# A nanobody against a Helicobacter thioesterase

## The starting design

The starting design is a nanobody (VHH) that lies along a strand and neighbouring loops of a YbgC/FadM family acyl-CoA thioesterase from Helicobacter.

Target sequence: MTNYVFYDDTDCGGIVYHSNYITFCERARSYIFFENGIFPHEISSEESRGFVVRSVDSKFFYPLQFADKYEVKSKVLELKHTSLNVRQEIFKIDSINAKNKIESPILSFCATINLAYIDLKTKKPSKIPEHLREILLKYL

Starting nanobody: QVQLQESGGGLVQPGGSLRLSCAASGTTLEDHWVGWYRQAPGKERELVASIVGGDLTGYAESVEGRFTISRDNVKNTLYLQMNSLKPEDTAMYYCRDFYTGSWGQGTQVTVSS

The predicted pose of the binder on its target:
Amino acid sequence: MTNYVFYDDTDCGGIVYHSNYITFCERARSYIFFENGIFPHEISSEESRGFVVRSVDSKFFYPLQFADKYEVKSKVLELKHTSLNVRQEIFKIDSINAKNKIESPILSFCATINLAYIDLKTKKPSKIPEHLREILLKYL
Amino acid sequence: QVQLQESGGGLVQPGGSLRLSCAASGTTLEDHWVGWYRQAPGKERELVASIVGGDLTGYAESVEGRFTISRDNVKNTLYLQMNSLKPEDTAMYYCRDFYTGSWGQGTQVTVSS
């Protein structure tokens, strides 16, 4: 998943807010399902199920700036019945600002993210549906 | 005028320790994304460690577990504690403030058996 850094992603100095790296990772995870035409959430009048983040172990290396182009690379490390671990890495790959051009990709941020599939009303673990598992297995 | 001044480099034996300091003037480093880079002879500058906010850090794989980046907001100073030093850690070490785009002049670290 690639995108540009927009003005709304940044502080007054044009540097991406550190919390927005997690947002970029979430968008990349959602894009995995959207690209396959899949809604990764189960909703009905009586039950609602979906993925939630349980923990994030993150490392911050290099700031993204306004008009940078970035890529989020996502890899499933472990896929269990009700949870998974995902490694996500954000690279700066280009910039429209000539002063910020680079010759090769720069690792900006990485995280290991634990996700649980839960019943959103009861907060109890729920089995990841097979059609979601099939998509996630492509990212091992 | 923004100035970053590194200090604490020197000659040390393998397995030794050094603490580098980077004193800032003309800007406040608090809440800035800041870091340490190093450049060995004939090589490009490479990131060693970075910090943003109070404790959000990243380390190069080659130094993880041996080096610790920290910041003293009262002294407006960035630190790099370097433990278990190896000959391959020999380089000129620079601090960088990403918010202002500023670099320090550098401090030499030499690890020699």

Residues are numbered sequentially along each chain, not by an antibody scheme. All structures and changes in binding here come from computation, not experiment.

In CDR2, the binder's T57 and G58 form backbone hydrogen bonds with the backbone of target F60, much as paired β-strands do, and S50 hydrogen-bonds to the backbone of target F60 and F61. Nearby, the binder's V52 rests against target F60, and L56 against target H18 and F60.

W33 of CDR1 lies among the target's Y21, F60, F61, Y62 and P63. In CDR3, F98 meets target Y62 and P63, while Y99 meets target G13 and I15. From the framework, L47 contacts target F61 and E64 forms a salt bridge with target K59.

Each mutant is built on the best design so far, called the template, and compared with it.

## V52→I and Y59→M

This CDR2 double mutant scores far below the template. Originally, V52 sits against target F60 and Y59 only grazes target F61. The mutant has no reliable placement on the target, so its contacts cannot be read. Isoleucine adds bulk and methionine removes an aromatic ring, but this pair alone cannot show which matters.

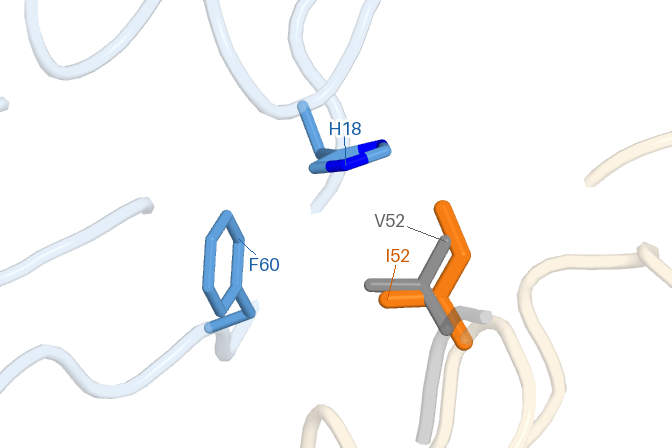
V52→I beside target H18 and F60, with the old side chain in gray, the new one in orange and target residues in blue. Here and below, any dashes link polar atoms that lie close in one sampled model; some don't hold up in repeat predictions, and the text doesn't count them.

## F98→G

With F98→G in CDR3, the nanobody is much less likely to bind, by the model. The phenylalanine ring covers target Y62 and P63, both good partners for an aromatic group, whereas the glycine mutant finds no convincing pose. Glycine probably leaves that patch bare and may also loosen the loop.

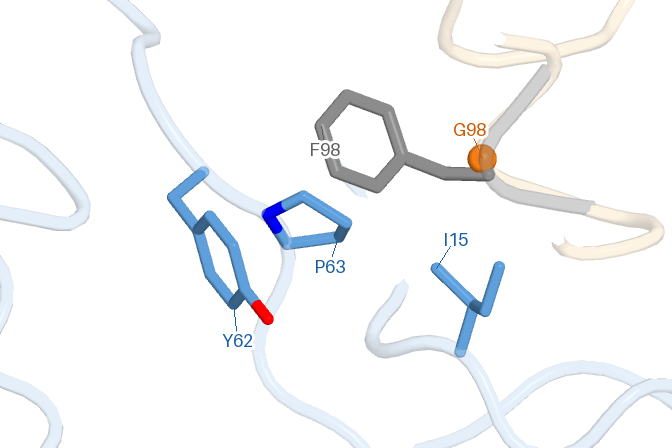
F98→G, laid onto the template's pose, with target I15, Y62 and P63.

## G58→S

The mutation G58→S is predicted to destabilize the complex severely. The binder's G58 pairs its backbone with that of target F60, and with serine the model cannot settle on a binding mode. Serine has the same backbone hydrogen-bonding groups, so the likely difficulty is a lack of room for its side chain or a backbone shape that suits glycine.

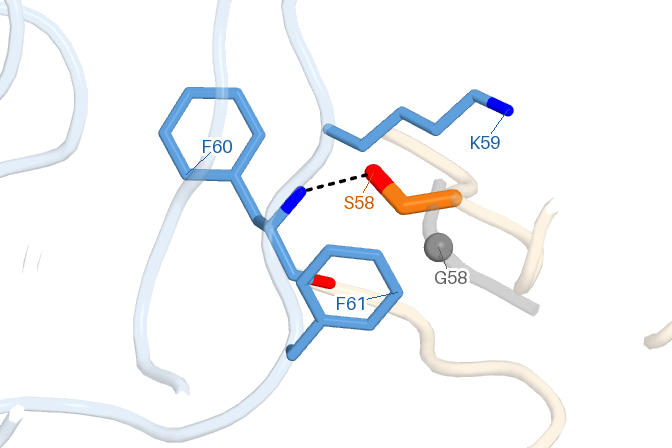
G58→S near target K59, F60 and F61.

## F98→W

Tryptophan in place of F98 scores above the template. It keeps the contacts with target Y62 and P63, and its broader ring system plausibly covers them more fully. Elsewhere, the binder's V52 gains a contact with target H18, suggesting a small adjustment in how the nanobody sits. F98→W is carried forward in the new template.

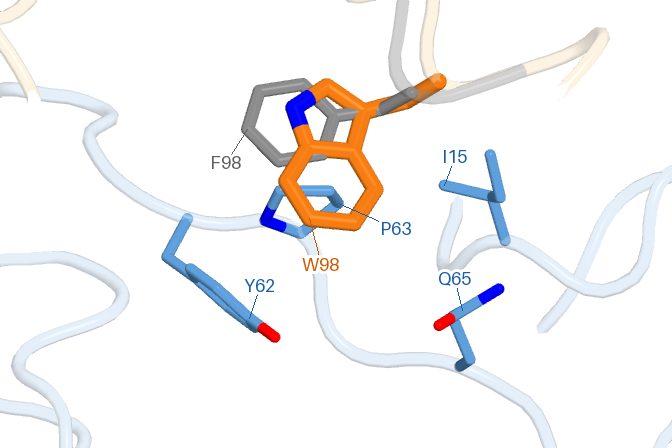
F98→W with target I15, Y62, P63 and Q65.

## S50→L and T57→K

Together, S50→L and T57→K make binding far less likely, by the model. In the template, both CDR2 residues hydrogen-bond to the backbone of target F60, while the mutant's position is uncertain. Leucine lacks serine's hydroxyl, and lysine gives up the β-branched shape that suits a strand. Either could be responsible.

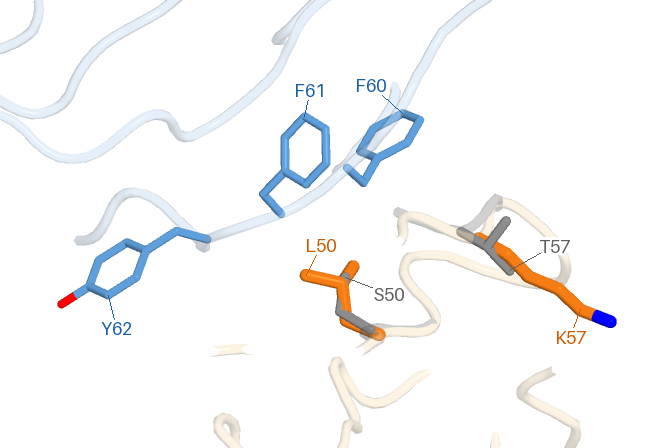
S50→L and T57→K, laid onto the template's pose, with target F60, F61 and Y62.

## Y59→M

On its own, Y59→M scores far below the template. Methionine brushes target F61 just as lightly as tyrosine does, but the binder's V52 loses its contact with target H18. The direct contact hardly explains so large an effect, and tyrosine may instead support the nanobody's own CDR2 structure. This mutation could also account for the earlier result with V52→I, leaving the effect of that isoleucine unknown.

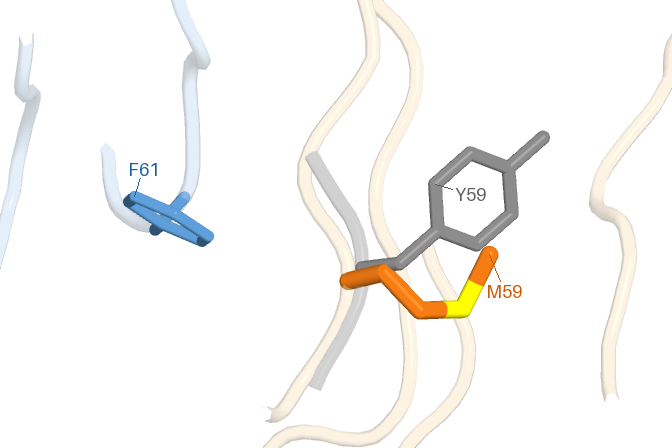
Y59→M next to target F61.

## W98→I

Changing W98 to isoleucine is predicted to destabilize the complex greatly. Tryptophan lies against target Y62 and P63, but the mutant cannot be placed with confidence. Isoleucine is hydrophobic too, so greasiness alone appears insufficient. Taken with glycine and phenylalanine, the result suggests that this position needs a broad, flat ring.

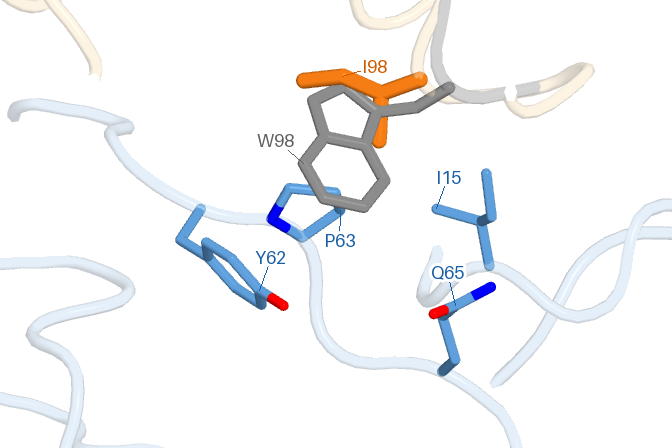
W98→I, laid onto the template's pose, with target I15, Y62, P63 and Q65.

## W33→Y and G58→F

The mutant combining W33→Y and G58→F is far less likely to bind, by the model, and has no dependable pose. Tyrosine offers a smaller, more polar ring where tryptophan spans target Y21 and F60 through P63. Phenylalanine adds bulk where glycine pairs with the backbone of target F60. Since even serine fares poorly at binder position 58, this mutant cannot tell us whether tyrosine would serve at position 33.

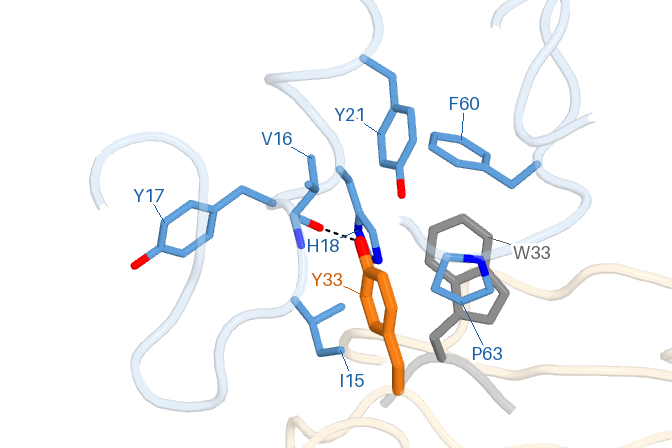
W33→Y with target I15, V16, Y17, H18, Y21, F60 and P63.

## W33→L

Leucine at binder position 33 scores far below the template. Tryptophan reaches target Y21, F60, F61, Y62 and P63, and without it no well-defined complex emerges. Here the mutation is isolated, so the loss belongs to this position. Leucine is probably too small, and the wrong shape, to bridge that largely aromatic surface.

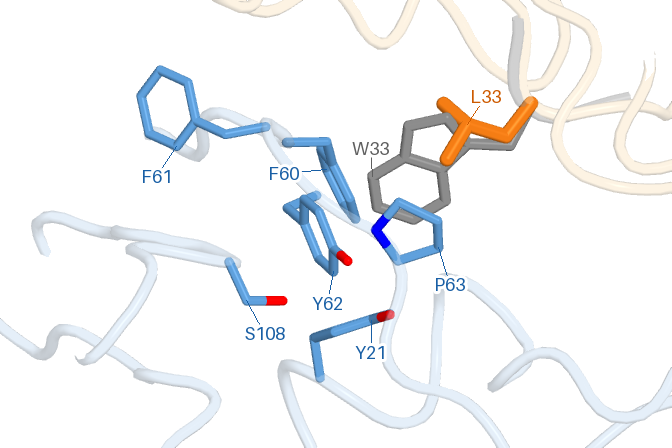
W33→L, laid onto the template's pose, with target Y21, F60, F61, Y62, P63 and S108.

## G58→P

A large destabilization is predicted for G58→P. Glycine's backbone bonds to target F60, whereas the proline mutant has no trustworthy docking position. Proline lacks a backbone NH and restricts the chain's shape, both awkward for strand pairing. Like serine, it also adds atoms where there may be no space.

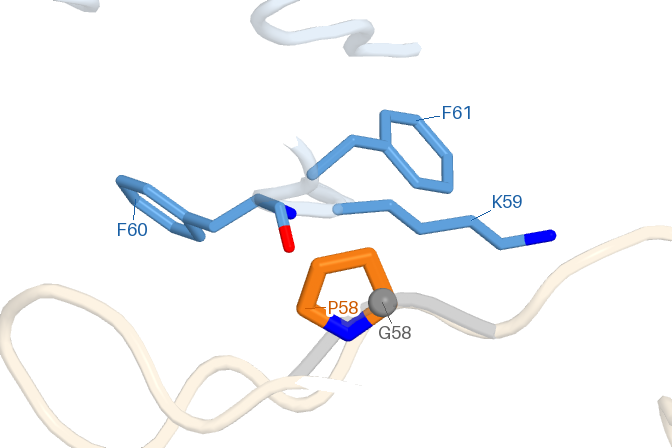
G58→P, laid onto the template's pose, with target K59, F60 and F61.

## L56→I

By the model, L56→I in CDR2 makes the nanobody much less likely to bind. Leucine leans on target H18 and F60, and the mutant's placement is unresolved. The two side chains are the same size, but isoleucine branches closer to the backbone, which may strain the loop or crowd its approach to the target.

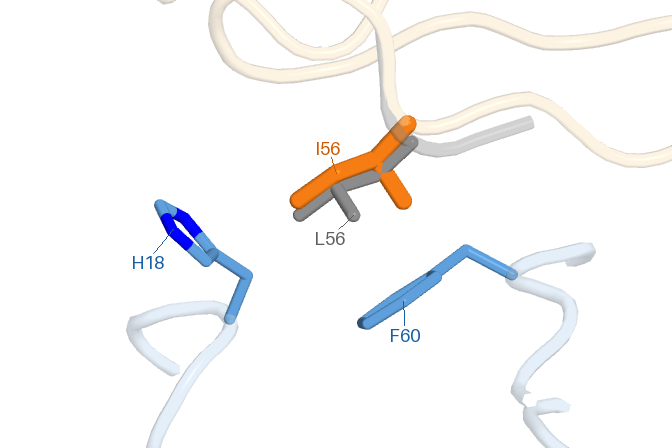
L56→I, laid onto the template's pose, with target H18 and F60.

## Y59→I

The Y59→I mutant scores below the template. Both side chains make only glancing contact with target F61, so the contacts do not explain the drop. It is smaller than with methionine, perhaps because isoleucine suits a strand, but neither aliphatic residue appears to replace the support of the tyrosine ring.

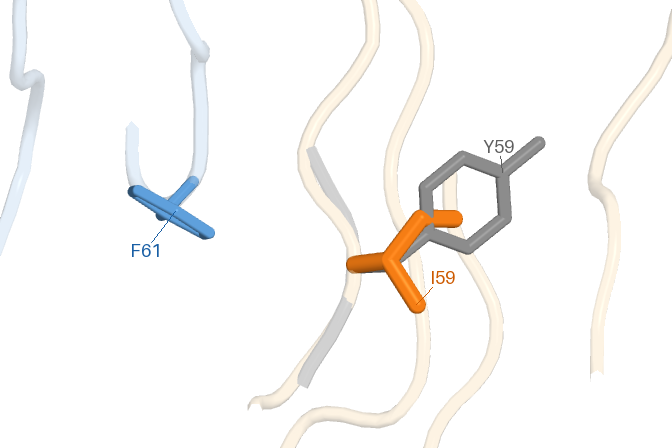
Y59→I next to target F61.

## G58→V

Valine in place of G58 is predicted to destabilize the complex strongly. The template's backbone pairing with target F60 gives way to an uncertain pose. Valine normally favors β-strands, so its result, alongside those of serine and proline, suggests that this spot has little tolerance for a side chain.

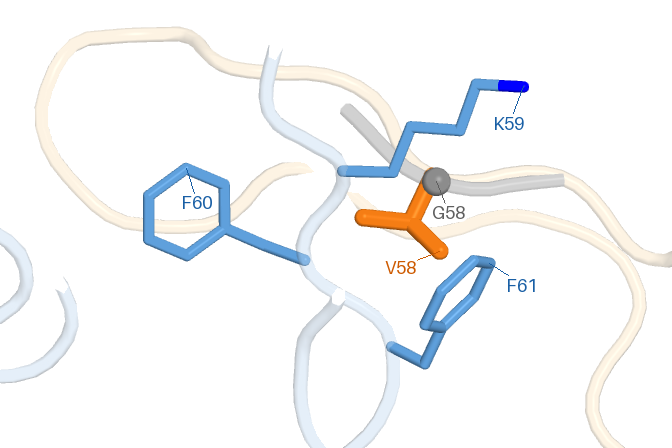
G58→V, laid onto the template's pose, with target K59, F60 and F61.

## W33→I and G58→E

With W33→I and G58→E, the design scores far below the template and lacks a credible binding mode. Isoleucine removes the rings that lie among target Y21 and F60 through P63, while glutamate brings bulk and charge to the backbone pairing with target F60. Single mutations at each position already score poorly, so both may contribute.

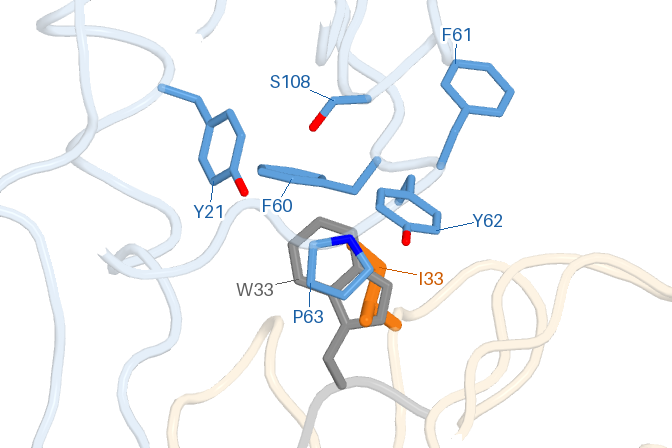
W33→I with target Y21, F60, F61, Y62, P63 and S108.

## Y99→H

Histidine in place of Y99 in CDR3 is predicted to stabilize the complex. In the current template, tyrosine hydrogen-bonds to target D11 and presses against both D11 and I15. Histidine keeps the hydrogen bond and the I15 contact without the close packing against D11. A smaller polar ring may fit more comfortably beside that acidic residue. Y99→H joins F98→W in the template.

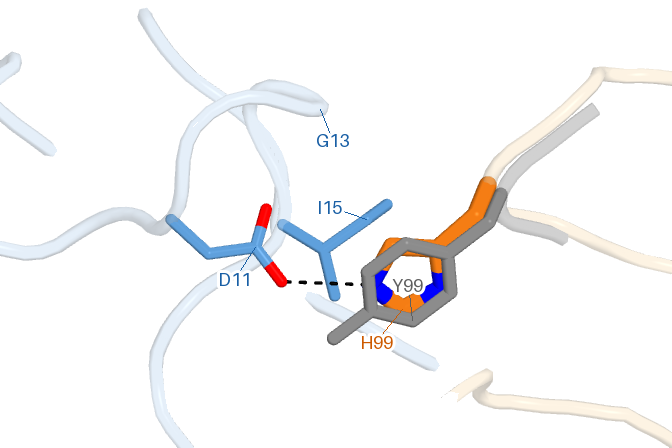
Y99→H with target D11, G13 and I15.

## D55→G and L56→G

The CDR2 double mutant D55→G and L56→G is more likely to bind, by the model. Position 55 has no lasting target contact before or after. At position 56, leucine's contacts with target H18 and F60 shrink to a faint touch on F60, while the backbone of the binder's G53 gains a hydrogen bond to target H18.

The glycines may let the loop bend into a better fit, which would agree with the poor result for the more restrictive isoleucine at 56. Removing the aspartate's charge could also matter, and neither mutation can be credited alone. Both are carried forward.

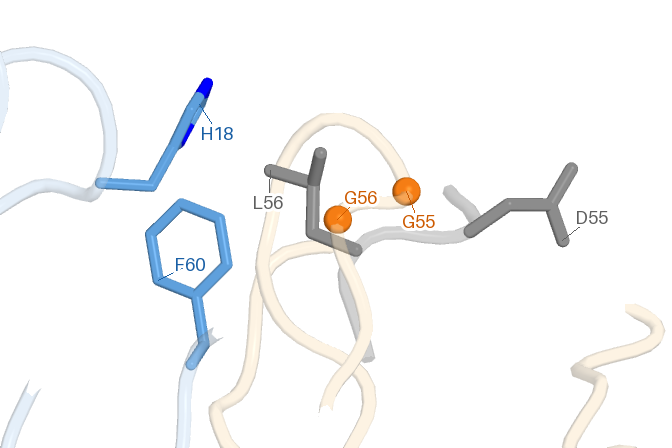
D55→G and L56→G with target H18 and F60.

## The final design

The best design carries D55→G, L56→G, F98→W and Y99→H. It scores far above the starting nanobody, and its interface is predicted with confidence.

Final nanobody: QVQLQESGGGLVQPGGSLRLSCAASGTTLEDHWVGWYRQAPGKERELVASIVGGGGTGYAESVEGRFTISRDNVKNTLYLQMNSLKPEDTAMYYCRDWHTGSWGQGTQVTVSS

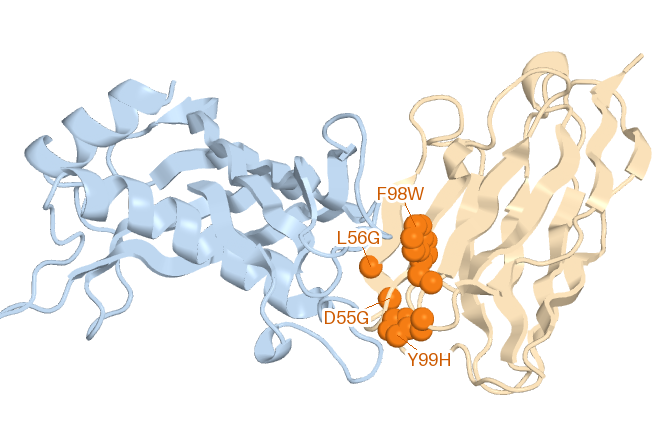
The whole final complex, with the target in pale blue, the binder in pale orange and the side chains that differ from the start as orange spheres.

## What this target wants from a binder

The predictions favor large aromatic side chains against the target's ring-rich surface. Tryptophan at binder position 33 spans target I15, Y21 and F60 through P63, and tryptophan at 98 covers target Y62 and P63. Leucine at 33 and glycine or isoleucine at 98 are best avoided.

They also favor keeping the backbone pairing of binder T57 and G58 with target F60, with glycine at 58, where every replacement tried scores poorly. Tyrosine is preferred at binder position 59 despite its slight contact. Binder S50 and T57 are safest left alone, although they are only tested together. Binder L47 against target F61, V52 against target F60 and the E64 salt bridge to target K59 persist, but their individual contributions are untested.

At the edges, the predictions favor a compact polar ring at binder position 99, able to hydrogen-bond to target D11 while touching I15. In CDR2 they favor the glycine pair at 55 and 56, with the backbone of G53 reaching target H18, and disfavor a β-branched isoleucine at 56.